The target is CGSHiGG_07710, a UPF0352 family protein from Haemophilus influenzae. Its binding site is a largely hydrophobic surface spread across its helices, with polar residues and short loops around the edges. The binder is a 73-residue, three-helix minibinder.

Target sequence: MAQHSKYSDAQLSAIVNDMIAVLEKHKAPVDLLLIALGNMASNLLTTSVPQTQREALAQAFSNSLINAVKTR

Starting binder: SVIIALILLIIFLGLAIAVANGRTEEAKEKATEFLRKTLDKIEEKAGDDPDKLTLEETEELFQDAFEFAPDLN

Folding the sequences together gives this model.
């Protein structure tokens, strides 16, 4: 039985292809992309996460980034 | 889900670096595979509801994505 996700491989590939297409079209510098992604993450947390959980989830996201750069 | 959306944001940053380095086709394949593996892990840990993930499990998933993004492992 192969069912284990509500997203097909075709849907996942299409999302990744669209991300690449946007990146190739605009050729945005990485610092601009970091600012945009930070704003999008903040918007997701503030609009979609209950207030009692926002700080904990934001801390987990931040800790993960810090740990990744420290171990390199 | 917010957790999945945040992971997609991390992958997008990694794709930006890979495209800038001229590794577009390799990055496409690796990112798709990583996303599938991540969704499989979420289903294993939390079933159909990513909100059932513990904070520790969520942090581990974010860390995996941040480690993947620079190298497209």
């Amino acid at each position: 039985m192969a069912q284990h996700s509500k997203y097909s491989d075709a849907q996942l590939s299409a999302i990744v292809n669209d991300m690449i297409a946007v990146l190739e079209k605009h050729k945005a510098p990485v610092d601009l992309l970091l600012i945009a992604l930070g704003n999008m993450a903040s918007n997701l947390l503030t609009t979609s996460v209950p207030q009692t959980q926002r700080e904990a989830l934001a801390q987990a996201f931040s800790n993960s980034l810090i740990n990744a750069v420290k171990t390199r | 889900s917010v957790i999945i959306a945040l992971i997609l944001l991390i992958i997008f940053l990694g794709l930006a670096i890979a495209v800038a380095n001229g590794r577009t086709e390799e990055a496409k394949e690796k990112a798709t595979e990583f996303l599938r593996k991540t969704l499989d892990k979420i289903e294993e840990k939390a079933g159909d509801d990513p909100d059932k993930l513990t904070l520790e499990e969520t942090e581990e998933l974010f860390q995996d994505a941040f480690e993947f993004a620079p190298d497209l492992n």

Every structure and outcome here comes from computation, and none has been measured.

In the starting model, binder helix 1 lies against target residues including M19, L23, L37 and L44. Helix 2 follows the target from H4 to I20, and helix 3 follows it from A56 to R72. Each mutant is built on the current lead, the best binder so far, and edits always refer to binder residues.

The first mutant is K28T/R36G/D40Q, all in helix 2. Binder K28 rests on target V16, N17 and I20, while R36 forms a salt bridge with target D9 and touches target L12. Binder D40 only grazes target H4. The takeaway is that predicted binding holds steady, so the starting design stays. Threonine keeps only target V16, glycine gives up the salt bridge, and glutamine settles against target H4. The lost contacts may be dispensable, or the new ones may compensate.

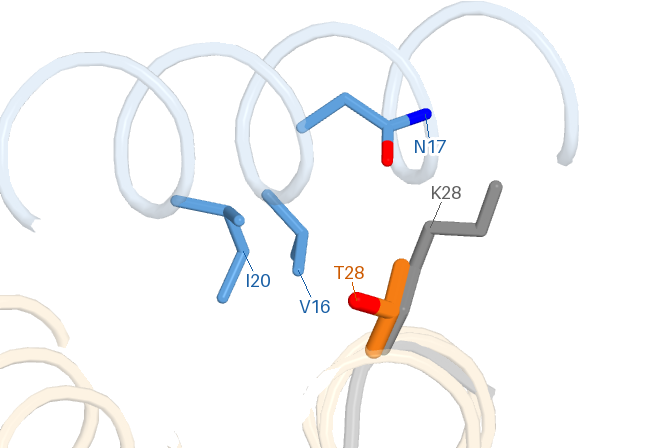
K28T beside target V16, N17 and I20, with the old side chain in gray, the new one in orange and target residues in blue. Here and below, any dashes link polar atoms that lie close in one sampled model; the discussion ignores those that don't recur across predictions.

In L9T/R36K/T58I, the helix 1 leucine starts against target L37, M40 and A41, the arginine pairs with target D9, and the helix 3 threonine brushes target L57. This mutant is predicted to end up binding worse. Lysine preserves the salt bridge and isoleucine still hardly reaches the target, but binder T9 retains only target L37. A small, polar side chain in that hydrophobic patch is the likeliest cause.

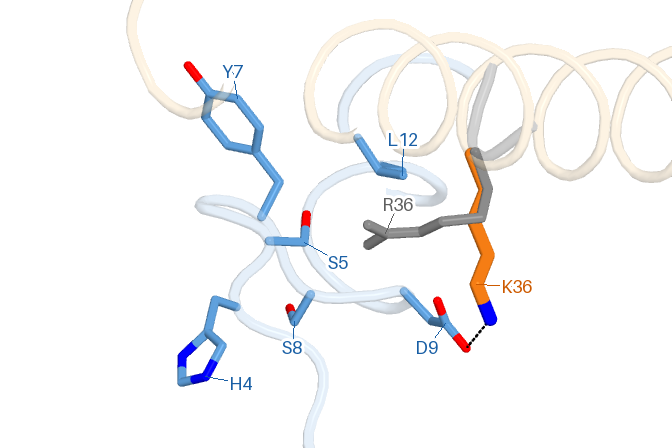
R36K with target H4, S5, Y7, S8, D9 and L12.

L6W/T32Y/E67M makes one edit per helix. Binder L6 sits among target A41, L44 and F61, T32 meets target L12 and S13, and E67 meets target A68. Judged against the current lead, the trio diminishes modelled binding. Tryptophan adds target L45, L57 and A58 and a hydrogen bond to the backbone of target A41, tyrosine hydrogen-bonds to target D9, and methionine keeps target A68. Elsewhere, though, some contacts with target V16 and I20 disappear, so the bulky rings may be shifting the binder.

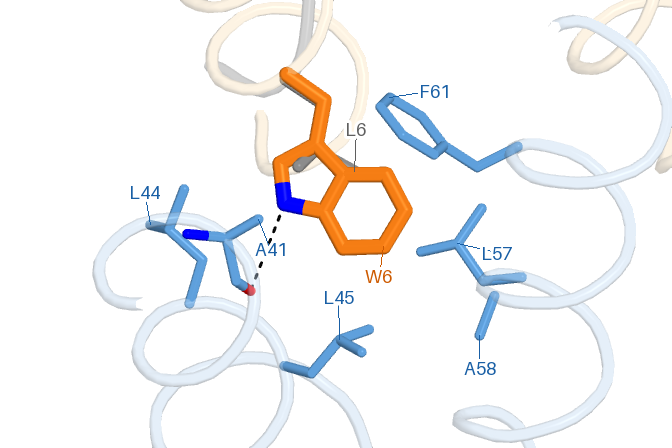
L6W among target A41, L44, L45, L57, A58 and F61.

L9I/L15Y/L39V replaces three leucines. Binder L9 touches target L37, M40 and A41, L15 touches target V16, M19 and I20, and L39 in helix 2 touches target Y7 and L12. As far as predicted binding goes, the combination is detrimental. All three replacements keep their partners, and tyrosine adds target L23, but binder L8 and K28 lose contact with the target residues around that tyrosine. Its ring may crowd its neighbors, although the other two edits could also contribute.

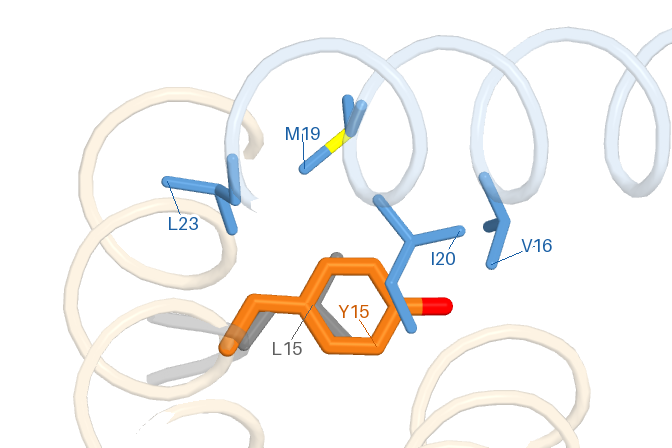
L15Y with target V16, M19, I20 and L23.

L13T/D40E changes a helix 1 leucine lying on target L34 and L37, along with the aspartate near target H4. If these edits are made, binding is expected to be comparable, and the lead is unchanged. Threonine keeps only target L37, and glutamate has no lasting partner. A large hydrophobic side chain therefore seems unnecessary at binder position 13.

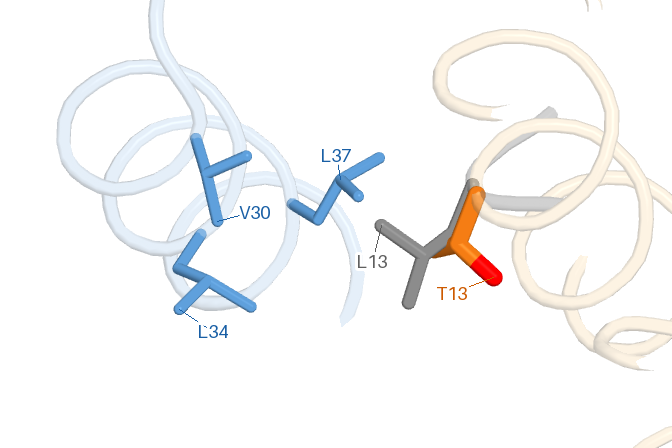
L13T near target V30, L34 and L37.

R36Y/L55F/F66Q replaces the arginine that pairs with target D9, plus two helix 3 residues. Binder L55 leans on target A56 and A60, and F66 on target F61, S64 and L65. After these edits, the modelled binder holds on more loosely than the current lead. The new phenylalanine keeps both alanines, but tyrosine loses the salt bridge, and glutamine turns toward target N67 and A68. Its hydrogen bond to the backbone of target N67 is probably a poor trade for the lost aromatic packing.

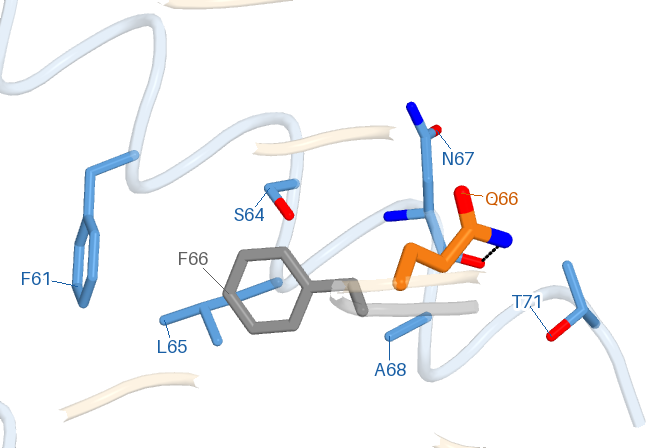
F66Q with target F61, S64, L65, N67, A68 and T71.

A16V/D40E enlarges a helix 1 alanine that touches target L23 and again lengthens the aspartate near target H4. Here the takeaway is that computed binding deteriorates. Valine reaches target V30 and L33 as well as L23, while glutamate makes no consistent contact. Since D40E also appeared in a neutral mutant, suspicion falls on valine, whose branched side chain suits a helix less well than alanine does. The contacts alone don't explain the drop.

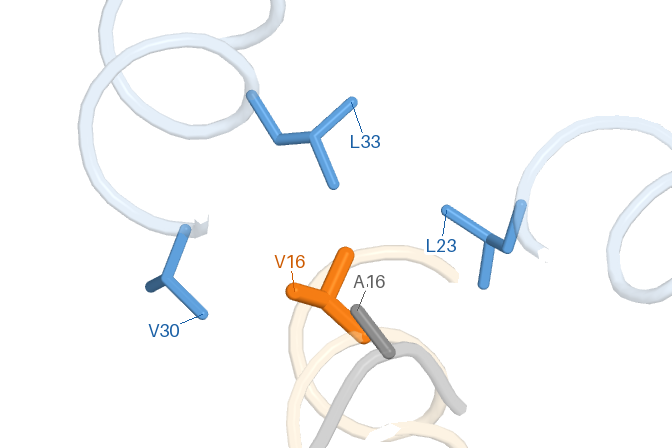
A16V beside target L23, V30 and L33.

R23N alters a binder loop residue that has no regular contact with the target. The binder ends up, by prediction, binding about as well as before, and the edit is not kept. Asparagine also stays clear of the target, which may be why. Binder R36 loses its salt bridge in this model, another hint that the pairing is not essential.

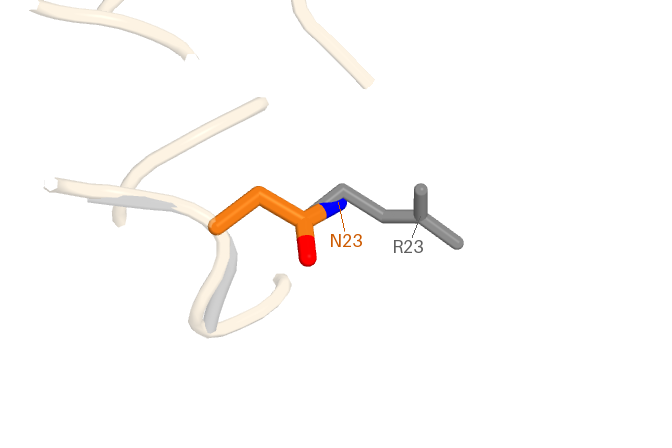
R23N in the binder loop, with no target residue near enough to draw.

In V2M/E59S/Q63L, the valine at the start of helix 1 touches target S48 and V49. On helix 3, the glutamate touches target A60 and has a backbone hydrogen bond with target S64, which the glutamine also contacts. Against the current lead, these edits bring no real change in predicted binding, and they are set aside. Methionine adds target L45 and L57, leucine adds target N67 and A68, and serine keeps only the hydrogen bond. Lost contacts with target L44 and A60 may cancel the gains.

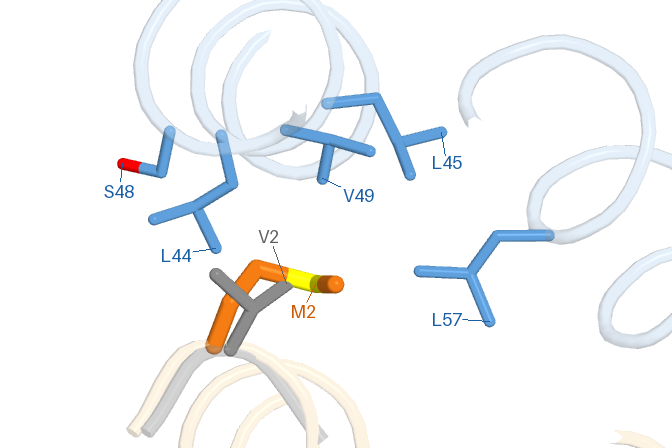
V2M with target L44, L45, S48, V49 and L57.

P70L sits near the end of helix 3, where proline touches only target R72. For predicted binding, the edit is beneficial, and this mutant becomes the current lead. Leucine covers target A68, V69 and R72, binder D71 gains a salt bridge with target R72, and binder Q63 gains a backbone hydrogen bond with target S64. Leucine offers more hydrophobic surface and restores the backbone NH that proline lacks, which plausibly helps the helix end settle onto the target.

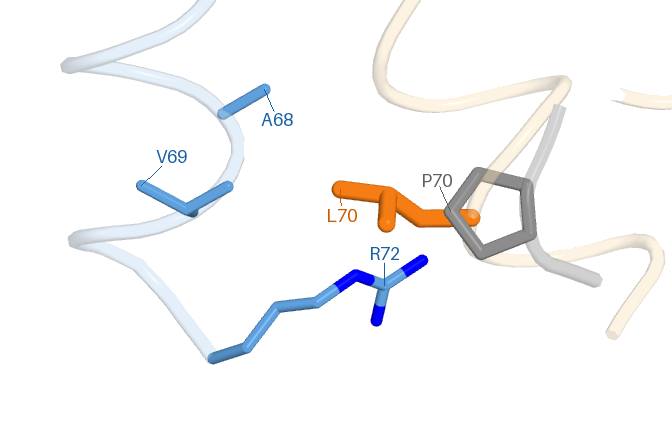
P70L beside target A68, V69 and R72.

With L70 in place, T32I/R36K/D40E revisits helix 2. In this lead, the threonine touches target L12 and S13, the arginine touches only target L12, and the aspartate has no stable partner. With these edits, computed binding is comparable, so they are not carried forward. Isoleucine lies on target S13 and V16, lysine pairs with target D9, and glutamate reaches target Q3. Other binder residues lose touch with target V16 and I20, perhaps offsetting those contacts.

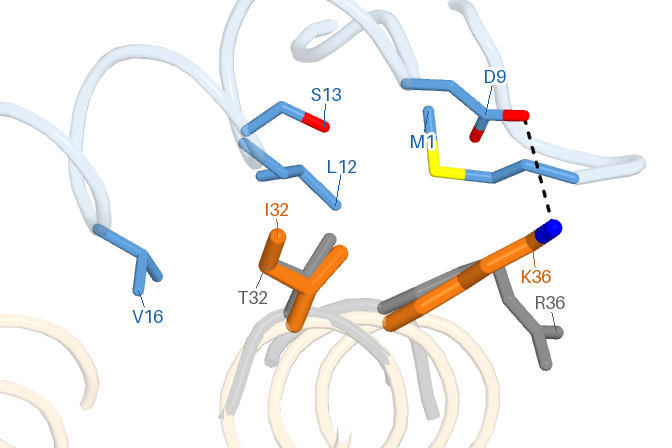
T32I and R36K with target M1, D9, L12, S13 and V16.

D40Y/L55D changes that same unpartnered aspartate and the helix 3 leucine resting on target A56. Afterward, the binder is predicted to grip the target more loosely than the current lead does. Tyrosine picks up target H4, but binder D55 finds no lasting contact. A short, charged side chain probably suits this alanine-lined surface poorly.

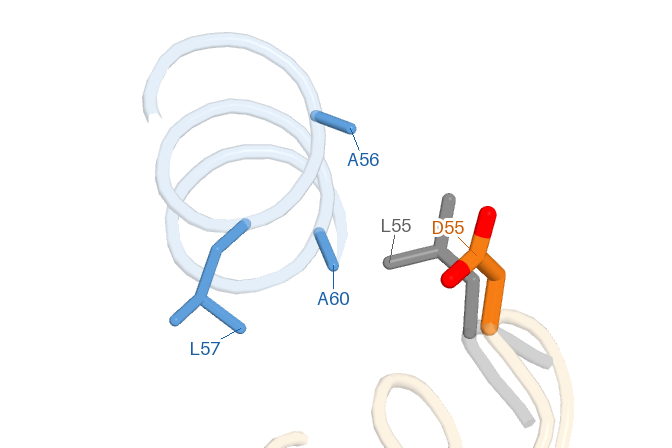
L55D near target A56, L57 and A60.

V2A/R36L trims the valine on target S48 and V49 and replaces the arginine on target L12. Compared with the current lead, the pair slightly weakens predicted binding. Alanine only skims its two partners, leucine touches target H4 and L12, and binder L70 slips off target R72. Thinner packing at binder position 2 could account for the small decline, though neither edit is tested alone.

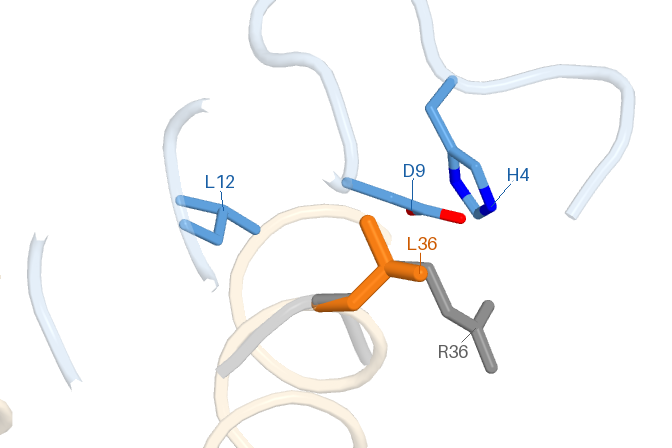
R36L with target H4, D9 and L12.

I7V/R23N/L39I edits two residues without regular target contacts, in helix 1 and the loop, and the leucine that lies on target Y7 and L12. This binder is predicted to end up binding better and becomes the current lead with all three edits. Valine and asparagine stay off the target, and isoleucine keeps the same partners. Nearby, binder R36 gains hydrogen bonds to target S5 and the backbone of target Y7. Helix 2 may be seated a little differently, but no single edit can take the credit.

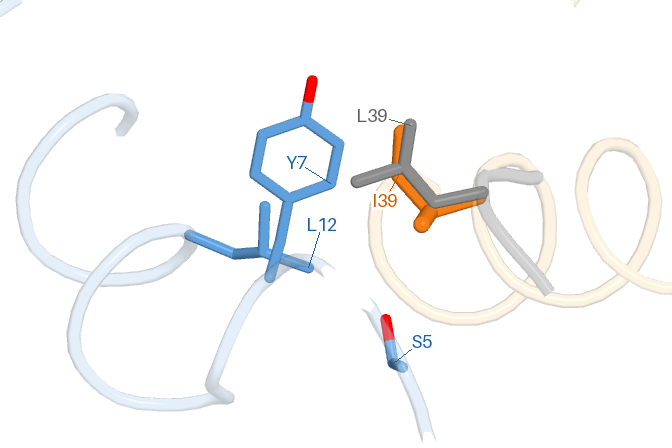
L39I beside target S5, Y7 and L12.

L13A/L35A shortens the helix 1 leucine on target L34 and L37 and a helix 2 leucine on target L12. Judged against the current lead, the pair improves modelled binding, and both edits are kept. Binder A13 barely reaches target L37, and A35 barely reaches target L12, so the contacts don't explain the gain. Alanine favors helices and may leave its neighbors more room, but that is conjecture.

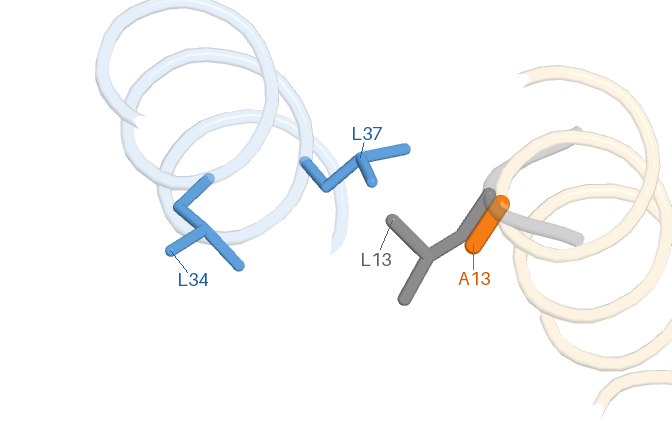
L13A near target L34 and L37.

F12M replaces a helix 1 phenylalanine that spans target M19, L23 and L37. As far as computed binding goes, the edit is detrimental. Methionine keeps target M19 and L23 but loses L37. The broad, rigid ring probably bridges this patch in a way that a slim, flexible chain cannot.

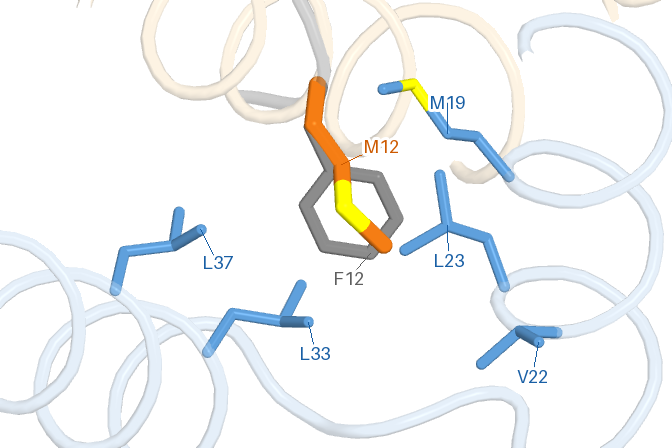
F12M among target M19, V22, L23, L33 and L37.

The best design overall carries I7V/L13A/R23N/L35A/L39I/P70L. It is predicted to bind far better than the starting design, and its interface is modelled with confidence.

Final binder: SVIIALVLLIIFAGLAIAVANGNTEEAKEKATEFARKTIDKIEEKAGDDPDKLTLEETEELFQDAFEFALDLN

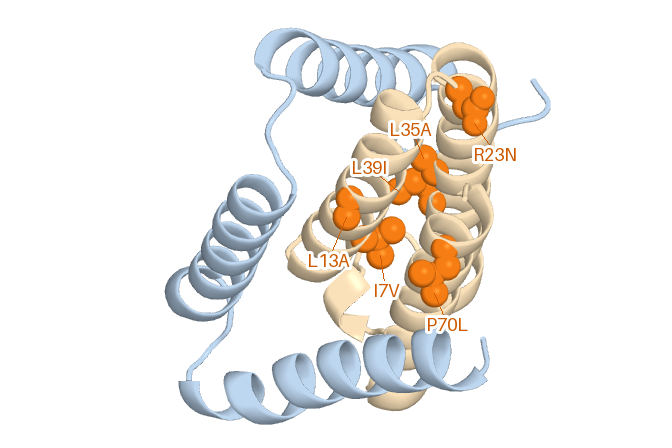
The whole final complex, with the target in pale blue, the binder in pale orange and side chains that differ from the start as orange spheres.

For this target, the predictions favor a well-fitted hydrophobic face on binder helices 1 and 3. Single edits give the clearest support to phenylalanine at binder position 12, across target M19, L23 and L37, and leucine at 70, against target A68, V69 and R72. Combined edits suggest keeping leucines at binder positions 6, 9, 15 and 55, phenylalanine at 66, alanine at 16, and something at least as large as valine at 2.

Around that face, the favored binder has alanines at 13 and 35 and isoleucine at 39, though each arrived alongside other edits. Its charged residues work at the edges, with R36 and E43 hydrogen-bonding to the target's N-terminal loop and D71 pairing with target R72. The salt bridge to target D9 appears optional.

The predictions argue against polar replacements at binder positions 9, 55 and 66 and, tentatively, against large aromatics at 6 and 15. They favor side chains sized to their patch of the target, since several mutants that reach more target residues are still predicted to bind worse.